# A minibinder for an isopropylmalate dehydrogenase-like domain-containing protein

The surface covered on this target, an isopropylmalate dehydrogenase-like domain-containing protein, had two main parts: a hydrophobic patch formed by a helix, the loop after it and the N-terminus, and the edge of a nearby β-strand. The starting binder, 67 residues long, laid its three helices over the patch and paired a short C-terminal strand with that edge.

Target sequence: MGKIKAGPVVDILGDEMTRIIWDSIKEKLILPFLDIELHTYDLGIENRDKTSDQVTIDCAEAVKKYNVGIKCATITPDEKRVEEFNLKQMWKSPNGTIRNILGGTVFREAIICKNIPRLVTGWNKPIIIGRHAHADQYKATDFVVPGAGKLEMVFTPSSGEPVRYTVHQYKGAGVALGITLWTEIILCT

Starting binder: GLIDELAEAIKDAFENAKSPEELLRFLDDIYEVVEEEDDETLANVIRILMVPIKNKGNKDSVRLIEI

Here is the predicted structure of the unmutated complex.
Amino acid sequence: MGKIKAGPVVDILGDEMTRIIWDSIKEKLILPFLDIELHTYDLGIENRDKTSDQVTIDCAEAVKKYNVGIKCATITPDEKRVEEFNLKQMWKSPNGTIRNILGGTVFREAIICKNIPRLVTGWNKPIIIGRHAHADQYKATDFVVPGAGKLEMVFTPSSGEPVRYTVHQYKGAGVALGITLWTEIILCT
Amino acid sequence: GLIDELAEAIKDAFENAKSPEELLRFLDDIYEVVEEEDDETLANVIRILMVPIKNKGNKDSVRLIEI
Repeated sequence: MGKIKAGPVVDILGDEMTRIIWDSIKEKLILPFLDIELHTYDLGIENRDKTSDQVTIDCAEAVKKYNVGIKCATITPDEKRVEEFNLKQMWKSPNGTIRNILGGTVFREAIICKNIPRLVTGWNKPIIIGRHAHADQYKATDFVVPGAGKLEMVFTPSSGEPVRYTVHQYKGAGVALGITLWTEIILCT
Repeated sequence: GLIDELAEAIKDAFENAKSPEELLRFLDDIYEVVEEEDDETLANVIRILMVPIKNKGNKDSVRLIEI
């Protein structure tokens, strides 16, 4: 068969070896077989610094526009990396910025393999597992629950009465993860 | 290396497949071999190739594939 026509894809270059391997993959495994329009954004740490992280915002807007992106791994700098690359600042993870701009959940599309039978007869749709960008470990509020009790979430509107939601009834000590912005993970069948 | 071997296998699949369905079957077989080699990056490459063949206008979410 000849080349297969594909829709446009946002191509997000990363750092170090994954960037180099991805270049080989594109040349040898993608471009010979797909007629594809790539919208390339360089999220290498040096270019993120040069653009004051604007390239991260621009690539996320492109993913929002084109619906599909492929991303290489990127450096999230620590103090050593700031010194090594002479960065203007300790730039935050691009993954968080991208998730926030996309307005929530980043999905991996489920692939049904012939050698992996479905656990439940009748599951014919992809299982979508997602996480809202504001509900990940970097923005979660948590604390140690010291003993038995009720954990509540309260929404206080600017006008009207507060609304209370019981989150959990603890029978003893435990750990709570409280999030001011919530994402539900939905299993679709 | 492994990339060159994979490129040859994919080329053979494209040359020998008589239908999109047969091409998907050949690519799925290649995927199994790559997954047995425990190479998630190359397995994801096969997923990328299969998406345009399977997805004829079905868009129910934004997708971001990490390498």

Nothing was measured at the bench; all structures and effects on binding were computed. Each mutant was made from the running best and compared with it. Mutations are always in the binder, and residues are the binder's unless marked as the target's.

## The helices and the loop before the strand

Engagement of the target by the I10L/E35F/S61Y mutant was predicted to wane. Ile10 in helix 1 had rested against target Phe33, while Glu35 in helix 2 had no lasting partner and loop residue Ser61 only grazed the target. The mutant could not be placed reliably, leaving the cause open.

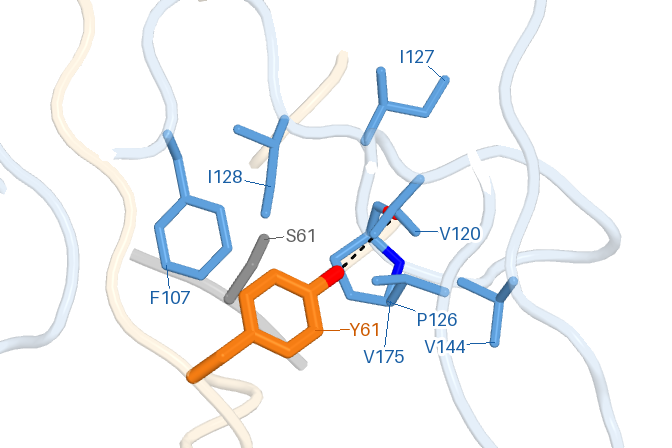
S61Y near target Phe107, Pro126 and Ile128, with the old side chain gray, the new one orange and target residues blue. Here and below, any dashes link polar atoms that lie close in one sampled model; only those that persist from model to model count as bonds in the text.

We would call I3N/D28Y/Y31S a predicted loser for binding. Ile3 had lain against target Lys28 and Leu29, whereas Asp28 and Tyr31 in helix 2 had no stable contacts. No trustworthy pose emerged, though a polar asparagine plausibly suited that nonpolar contact poorly.

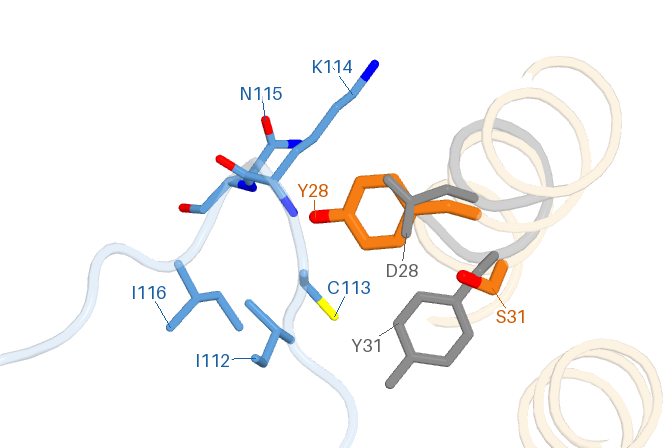
D28Y and Y31S, overlaid on the earlier pose, near target Ile112 through Ile116.

P20K/D28R/S61Y yielded a binder expected to grip more firmly than the start, and it became the running best. In a shifted pose, Lys20 only brushed target Met1, where proline had packed. Arg28 grazed target Ile111, and Tyr61, like serine before it, skimmed target Asn67 and Phe107. These faint contacts did not explain the gain.

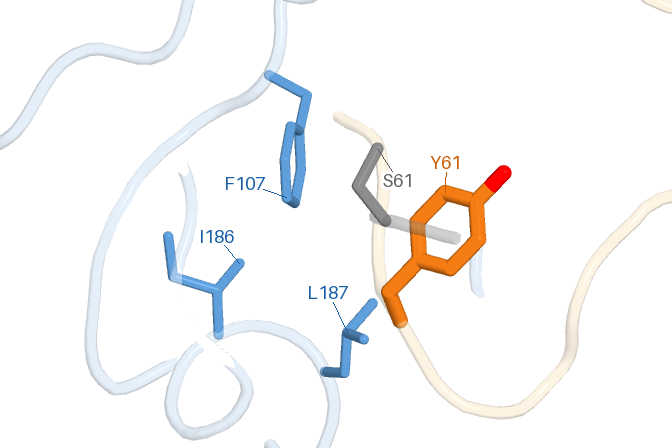
S61Y with target Phe107, Ile186 and Leu187.

For A7W/F14V/R47Y, the predicted outcome was a loss of affinity. Phe14 had covered target Met1, Ile4 and Phe33; valine reached only the last and lost the backbone hydrogen bond to target Met1. Tyr47 in helix 3 gave up arginine's bond to the backbone of target Glu109. Trp7 settled on target Leu29, but Ile3 and Asp4 lost their contacts, perhaps displaced by the bulky indole.

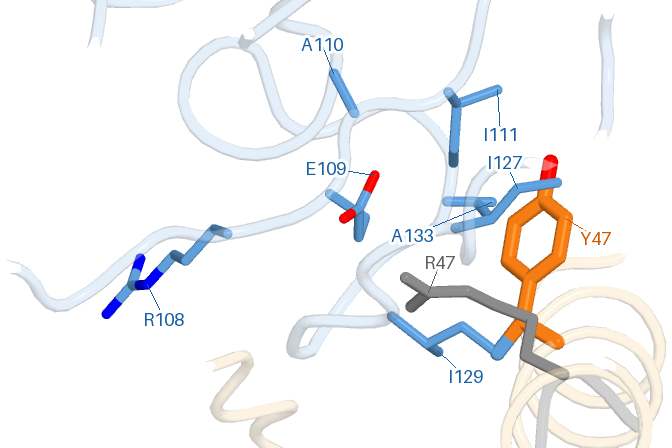
R47Y with target Arg108, Glu109 and Ala133.

Modelled engagement waned sharply with F14I/R28F/Y61S, which had no dependable pose. Arg28 and Tyr61 had touched the target only lightly, so the better-connected Phe14 was the likelier cause. Like valine, branched isoleucine may be unable to span the surface that a flat ring covers.

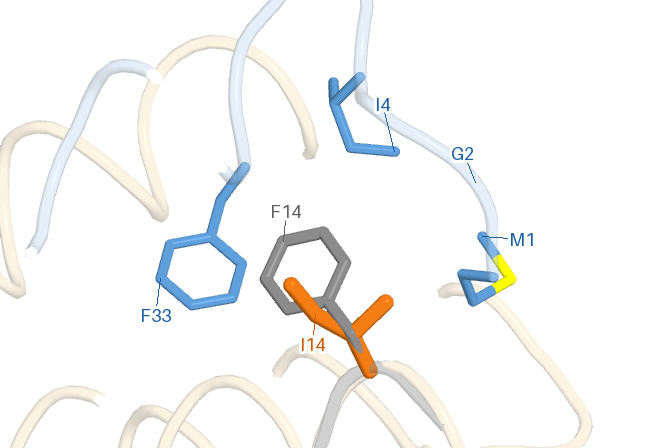
F14I, overlaid on the earlier pose, with target Met1, Gly2, Ile4 and Phe33.

D4Q/I10L/K59N counted as a loser for predicted binding. Leu10 added target Leu29 to its contacts, and Asn59 in the loop hydrogen-bonded to target Asn67. However, neutral Gln4 lost aspartate's salt bridge to target Lys28, and Leu42 came off target Ile25. These losses may have outweighed the additions.

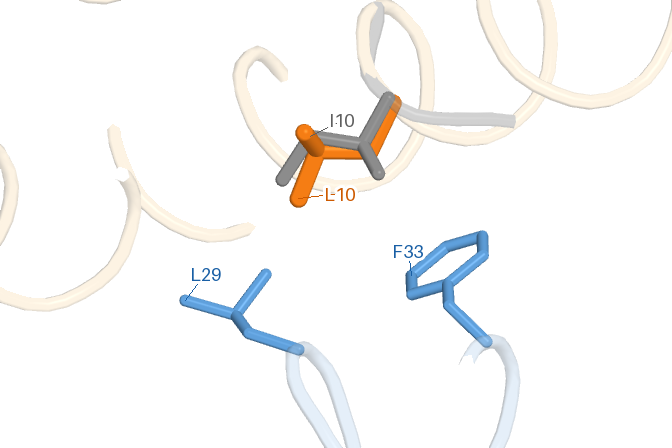
I10L with target Leu29 and Phe33, the old binder overlaid on the new pose.

K54R/K59P gave a binder predicted to hold the target more firmly, and both mutations were carried forward. Arg54 in helix 3 lost lysine's salt bridge to target Glu109. But where Lys59 had merely grazed target Asn67, Pro59 bonded to it through the backbone and nestled against target Val68. Neighbouring Asn58 gained hydrogen bonds to the backbones of target Pro8 and Tyr66. Proline restricts the backbone and may have held the loop in a shape that fitted.

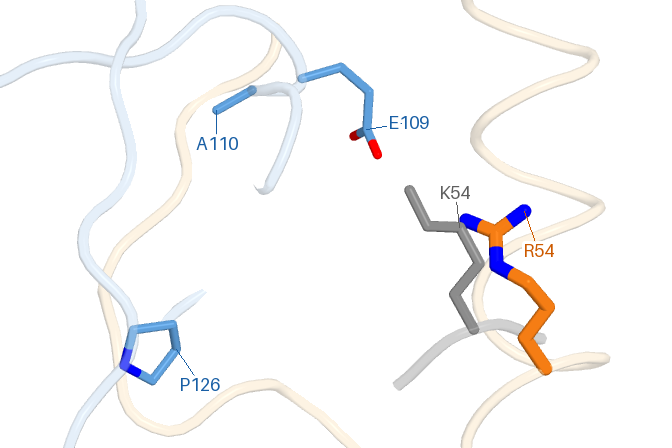
K54R with target Glu109, Ala110 and Pro126.

## The hydrophobic patch and its rim

The computed result for D4L/Y61F was lower affinity. Leu4 lay against target Lys28 but could not pair with its charge. Phe61, lacking tyrosine's hydroxyl, exchanged a light touch on target Asn67 for packing against target Ile186, while Ile65 left target Ile70. The new nonpolar contacts apparently did not repay what was lost.

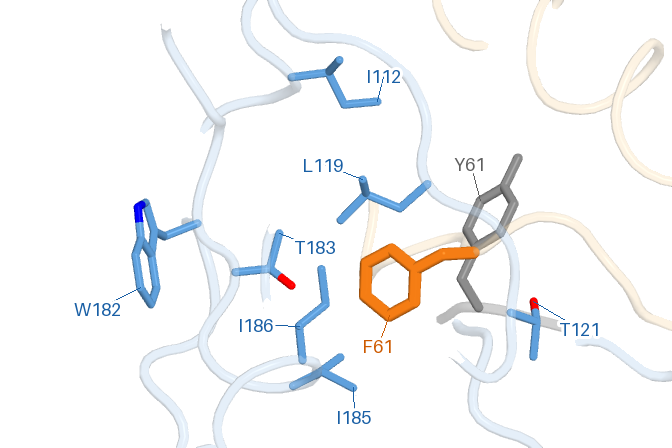
Y61F with target Ile112, Trp182 and Ile186.

Engagement by the K11R/P52N mutant was expected to weaken. Arg11 kept lysine's contact with target Phe33. Pro52 in helix 3 had fitted among target Ile4, Ala6 and Leu34, and asparagine retained only the last. The hydrogen bonds from Asn58 and Pro59 also vanished, suggesting that a polar group in this nonpolar spot unsettled the following loop.

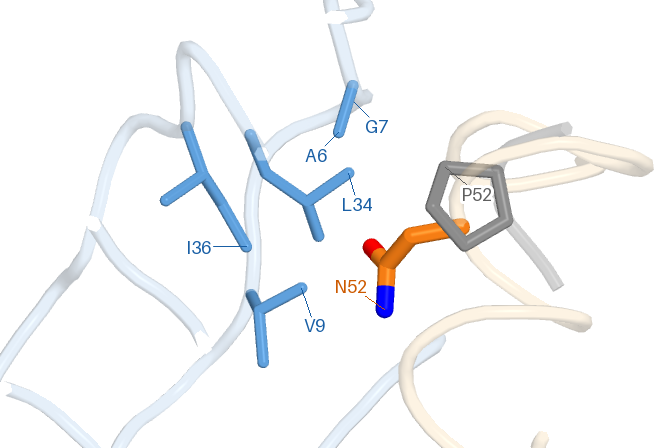
P52N with target Ala6, Gly7 and Leu34, the old binder overlaid on the new pose.

We would call L42A/I67N a heavy loser for predicted binding. Leu42 in helix 3 had covered target Ile25, and terminal Ile67 had sat against target Trp22, Ile70 and Cys72 while its backbone bonded to target Lys71. No reliable pose was found. Both mutations removed hydrophobic surface, and either could have been responsible.

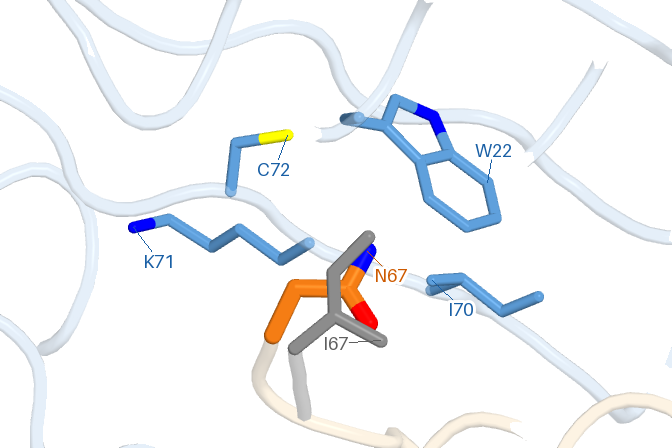
I67N with target Trp22, Ile70, Lys71 and Cys72.

A17M/R47T produced a far looser modelled grip than the running best. Ala17, in the loop after helix 1, had packed against target Met1, and Arg47 had just reached target Glu109. Methionine may have been too long for alanine's space, but the mutant's placement was too uncertain to tell.

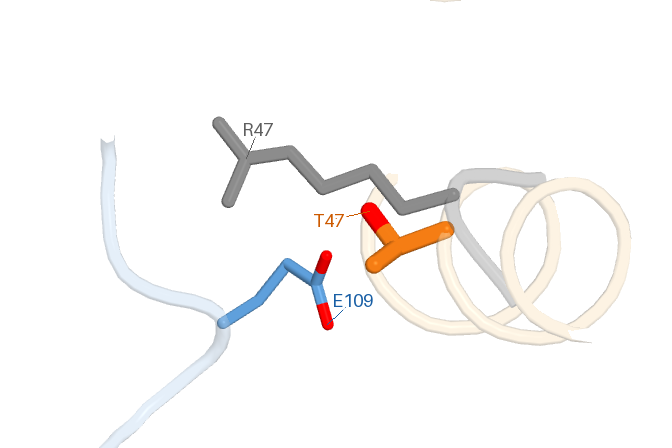
R47T, overlaid on the earlier pose, with target Glu109.

For L6R/Y61R, the prediction was a large loss of affinity. Leu6 in helix 1 had leaned on target Leu29, and Tyr61 had skimmed target Asn67. The mutant found no convincing pose. Burying a charge against a leucine is costly, which made Arg6 a reasonable suspect.

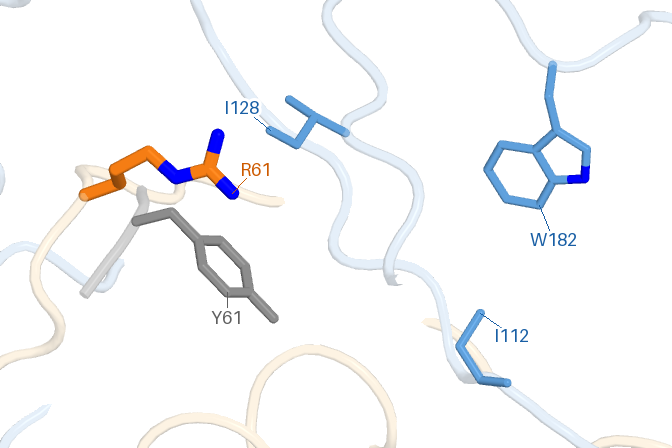
Y61R with target Ile112, Ile128 and Trp182.

Predicted engagement fell steeply with F14W/S19A/K20R. Trp14 kept phenylalanine's contacts with target Ile4 and Phe33 and covered target Met1, though its hydrogen bond now went to target Gly2. Ser19 and Lys20 had only brushed the target; Ala19 made no lasting contact, while Arg20 reached target Ile4 and Lys5. Meanwhile Leu42 left target Ile25 and Pro52 left target Ile4, so the larger side chains may have levered helix 3 out of position.

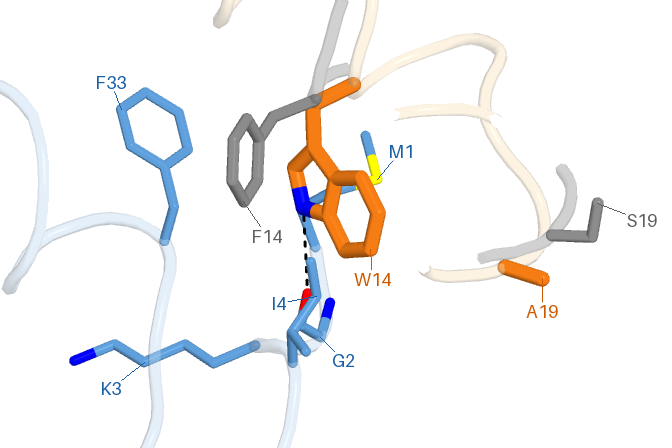
F14W and S19A with target Met1, Gly2, Ile4 and Phe33, the old binder overlaid on the new pose.

D4K/P52A lost by a wide margin in computed binding. Lys4 broke the salt bridge to target Lys28 by reversing the charge. Ala52 only grazed target Ala6 and Leu34, where proline had fitted closely, and Asn58 again lost its hydrogen bonds. Since alanine is nonpolar, position 52 seemed to depend on shape as well as polarity.

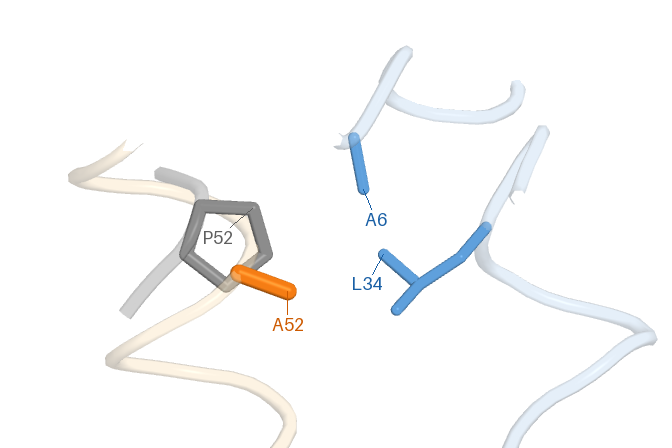
P52A with target Ala6 and Leu34, the old binder overlaid on the new pose.

## The strand edge and the flanking helices

R28Q/I48L/V62I yielded a binder predicted to grip more firmly, and it became the running best. Gln28 lay against target Tyr138, where arginine had no lasting partner. Ile62, just before the strand, kept valine's contact with target Leu102 and, one carbon larger, also reached target Lys64. Leu48 in helix 3 lost isoleucine's contact with target Ile70, but in the shifted pose Arg47 formed a salt bridge with target Glu109. No single mutation could be credited.

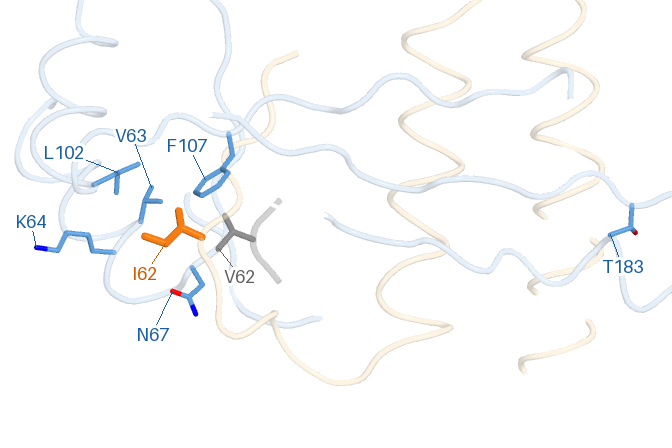
V62I with target Val63, Lys64 and Leu102.

The expected outcome of I10L/E35F/L64F was reduced affinity. Leu10 again added target Leu29, and Phe35 found target His134. In the strand, Leu64 had contacted only target Gly69, whereas phenylalanine also reached target Ile12, Val63 and Ile98, among others. Fitting this bulk may have moved the binder unfavourably, as the Arg47 salt bridge was lost.

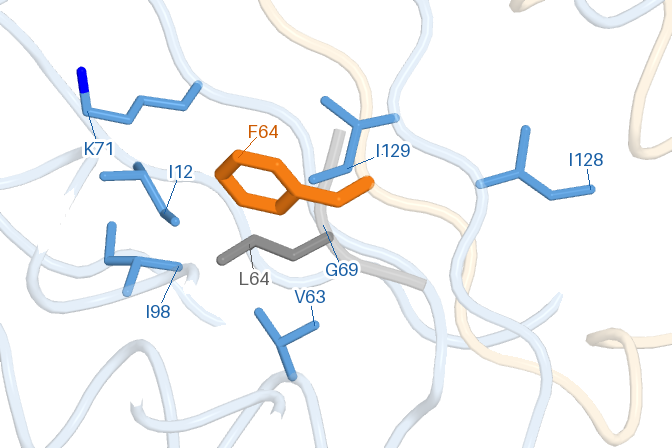
L64F with target Ile12, Val63, Gly69 and Ile98.

Engagement by I10L/Y31R/K56G was predicted to drop greatly. Leu10 packed as in the previous mutant. Arg31 formed a salt bridge with target Asp142 where tyrosine had no partner, but Arg47 and Ile65 both lost target Glu109. Neither lysine nor glycine at position 56 held the target, though glycine may have slackened the loop.

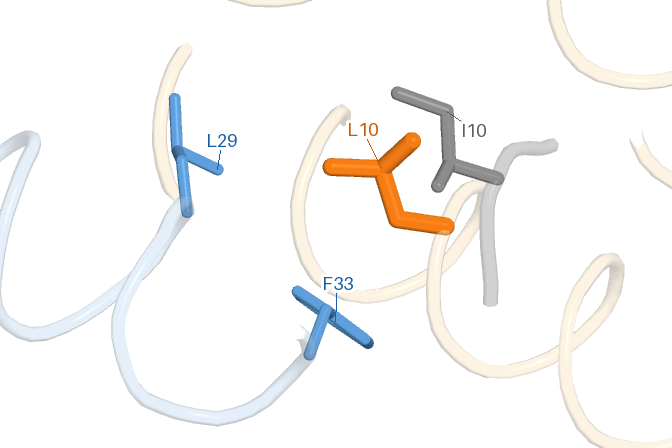
I10L with target Leu29 and Phe33.

We would call I3T/P59A a heavy loser for modelled binding. Thr3 kept isoleucine's contacts with target Lys28 and Leu29, albeit with a more polar surface. Ala59 lost both the backbone bond to target Asn67 and the packing against target Val68, consistent with proline having organised the loop.

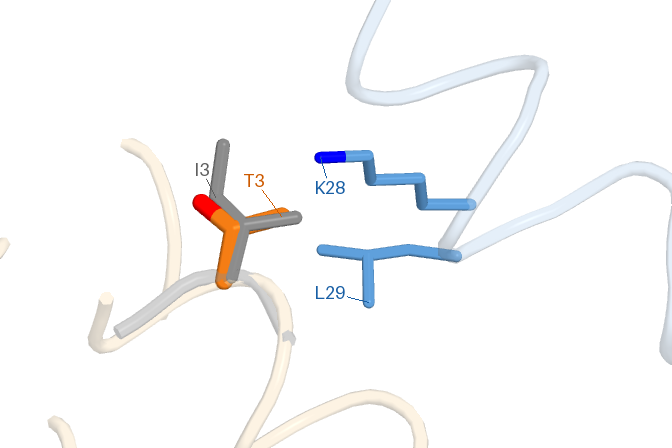
I3T with target Lys28 and Leu29, the old binder overlaid on the new pose.

## The whole interface

The best design overall was the R28Q/I48L/V62I mutant, which differed from the start by P20K, D28Q, I48L, K54R, K59P, S61Y and V62I. It was predicted to bind far better than the start, with a confidently modelled interface.

Final binder: GLIDELAEAIKDAFENAKSKEELLRFLQDIYEVVEEEDDETLANVIRLLMVPIRNKGNPDYIRLIEI

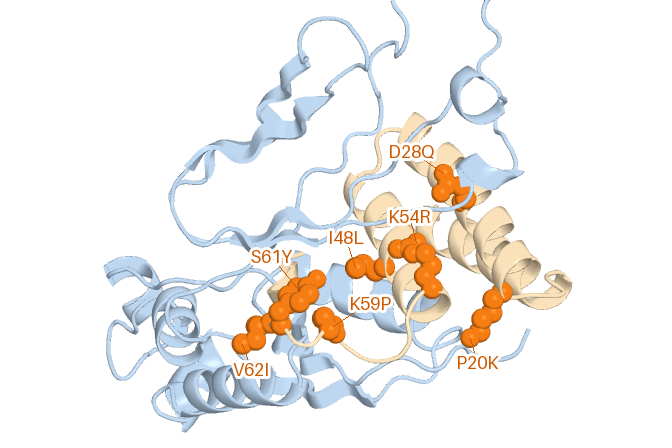
The final complex, with the target pale blue, the binder pale orange and side chains that differ from the start as orange spheres.

On the patch, the predictions favoured closely fitting nonpolar side chains: Ile3, Leu6, Leu42 and Val45 around target Ile25 and Leu29; Ile10 and Phe14 on target Phe33; and Leu49 and Pro52 on target Leu34. At the strand edge, they favoured backbone pairing from Arg63, Ile65 and Ile67 to target Asn67, Gly69 and Lys71, preceded by a loop with hydrogen-bonding Asn58, rigid Pro59 and hydrophobic Ile62. The preferred rim was polar, with Asp4, Glu32 and Arg47 forming salt bridges to target Lys28, Arg131 and Glu109 respectively, and Tyr61 hydrogen-bonding to target Asp142.

Because mutations always came in groups, advice on single positions is inference. The predictions argued against removing the negative charge at position 4, resizing Phe14, replacing Pro52 or Pro59, and putting polar side chains at positions 3, 6 or 67. Every mutant carrying I10L also fared worse. Overall, they favoured keeping the helices and loop seated together over adding bulk or contacts that pulled either away.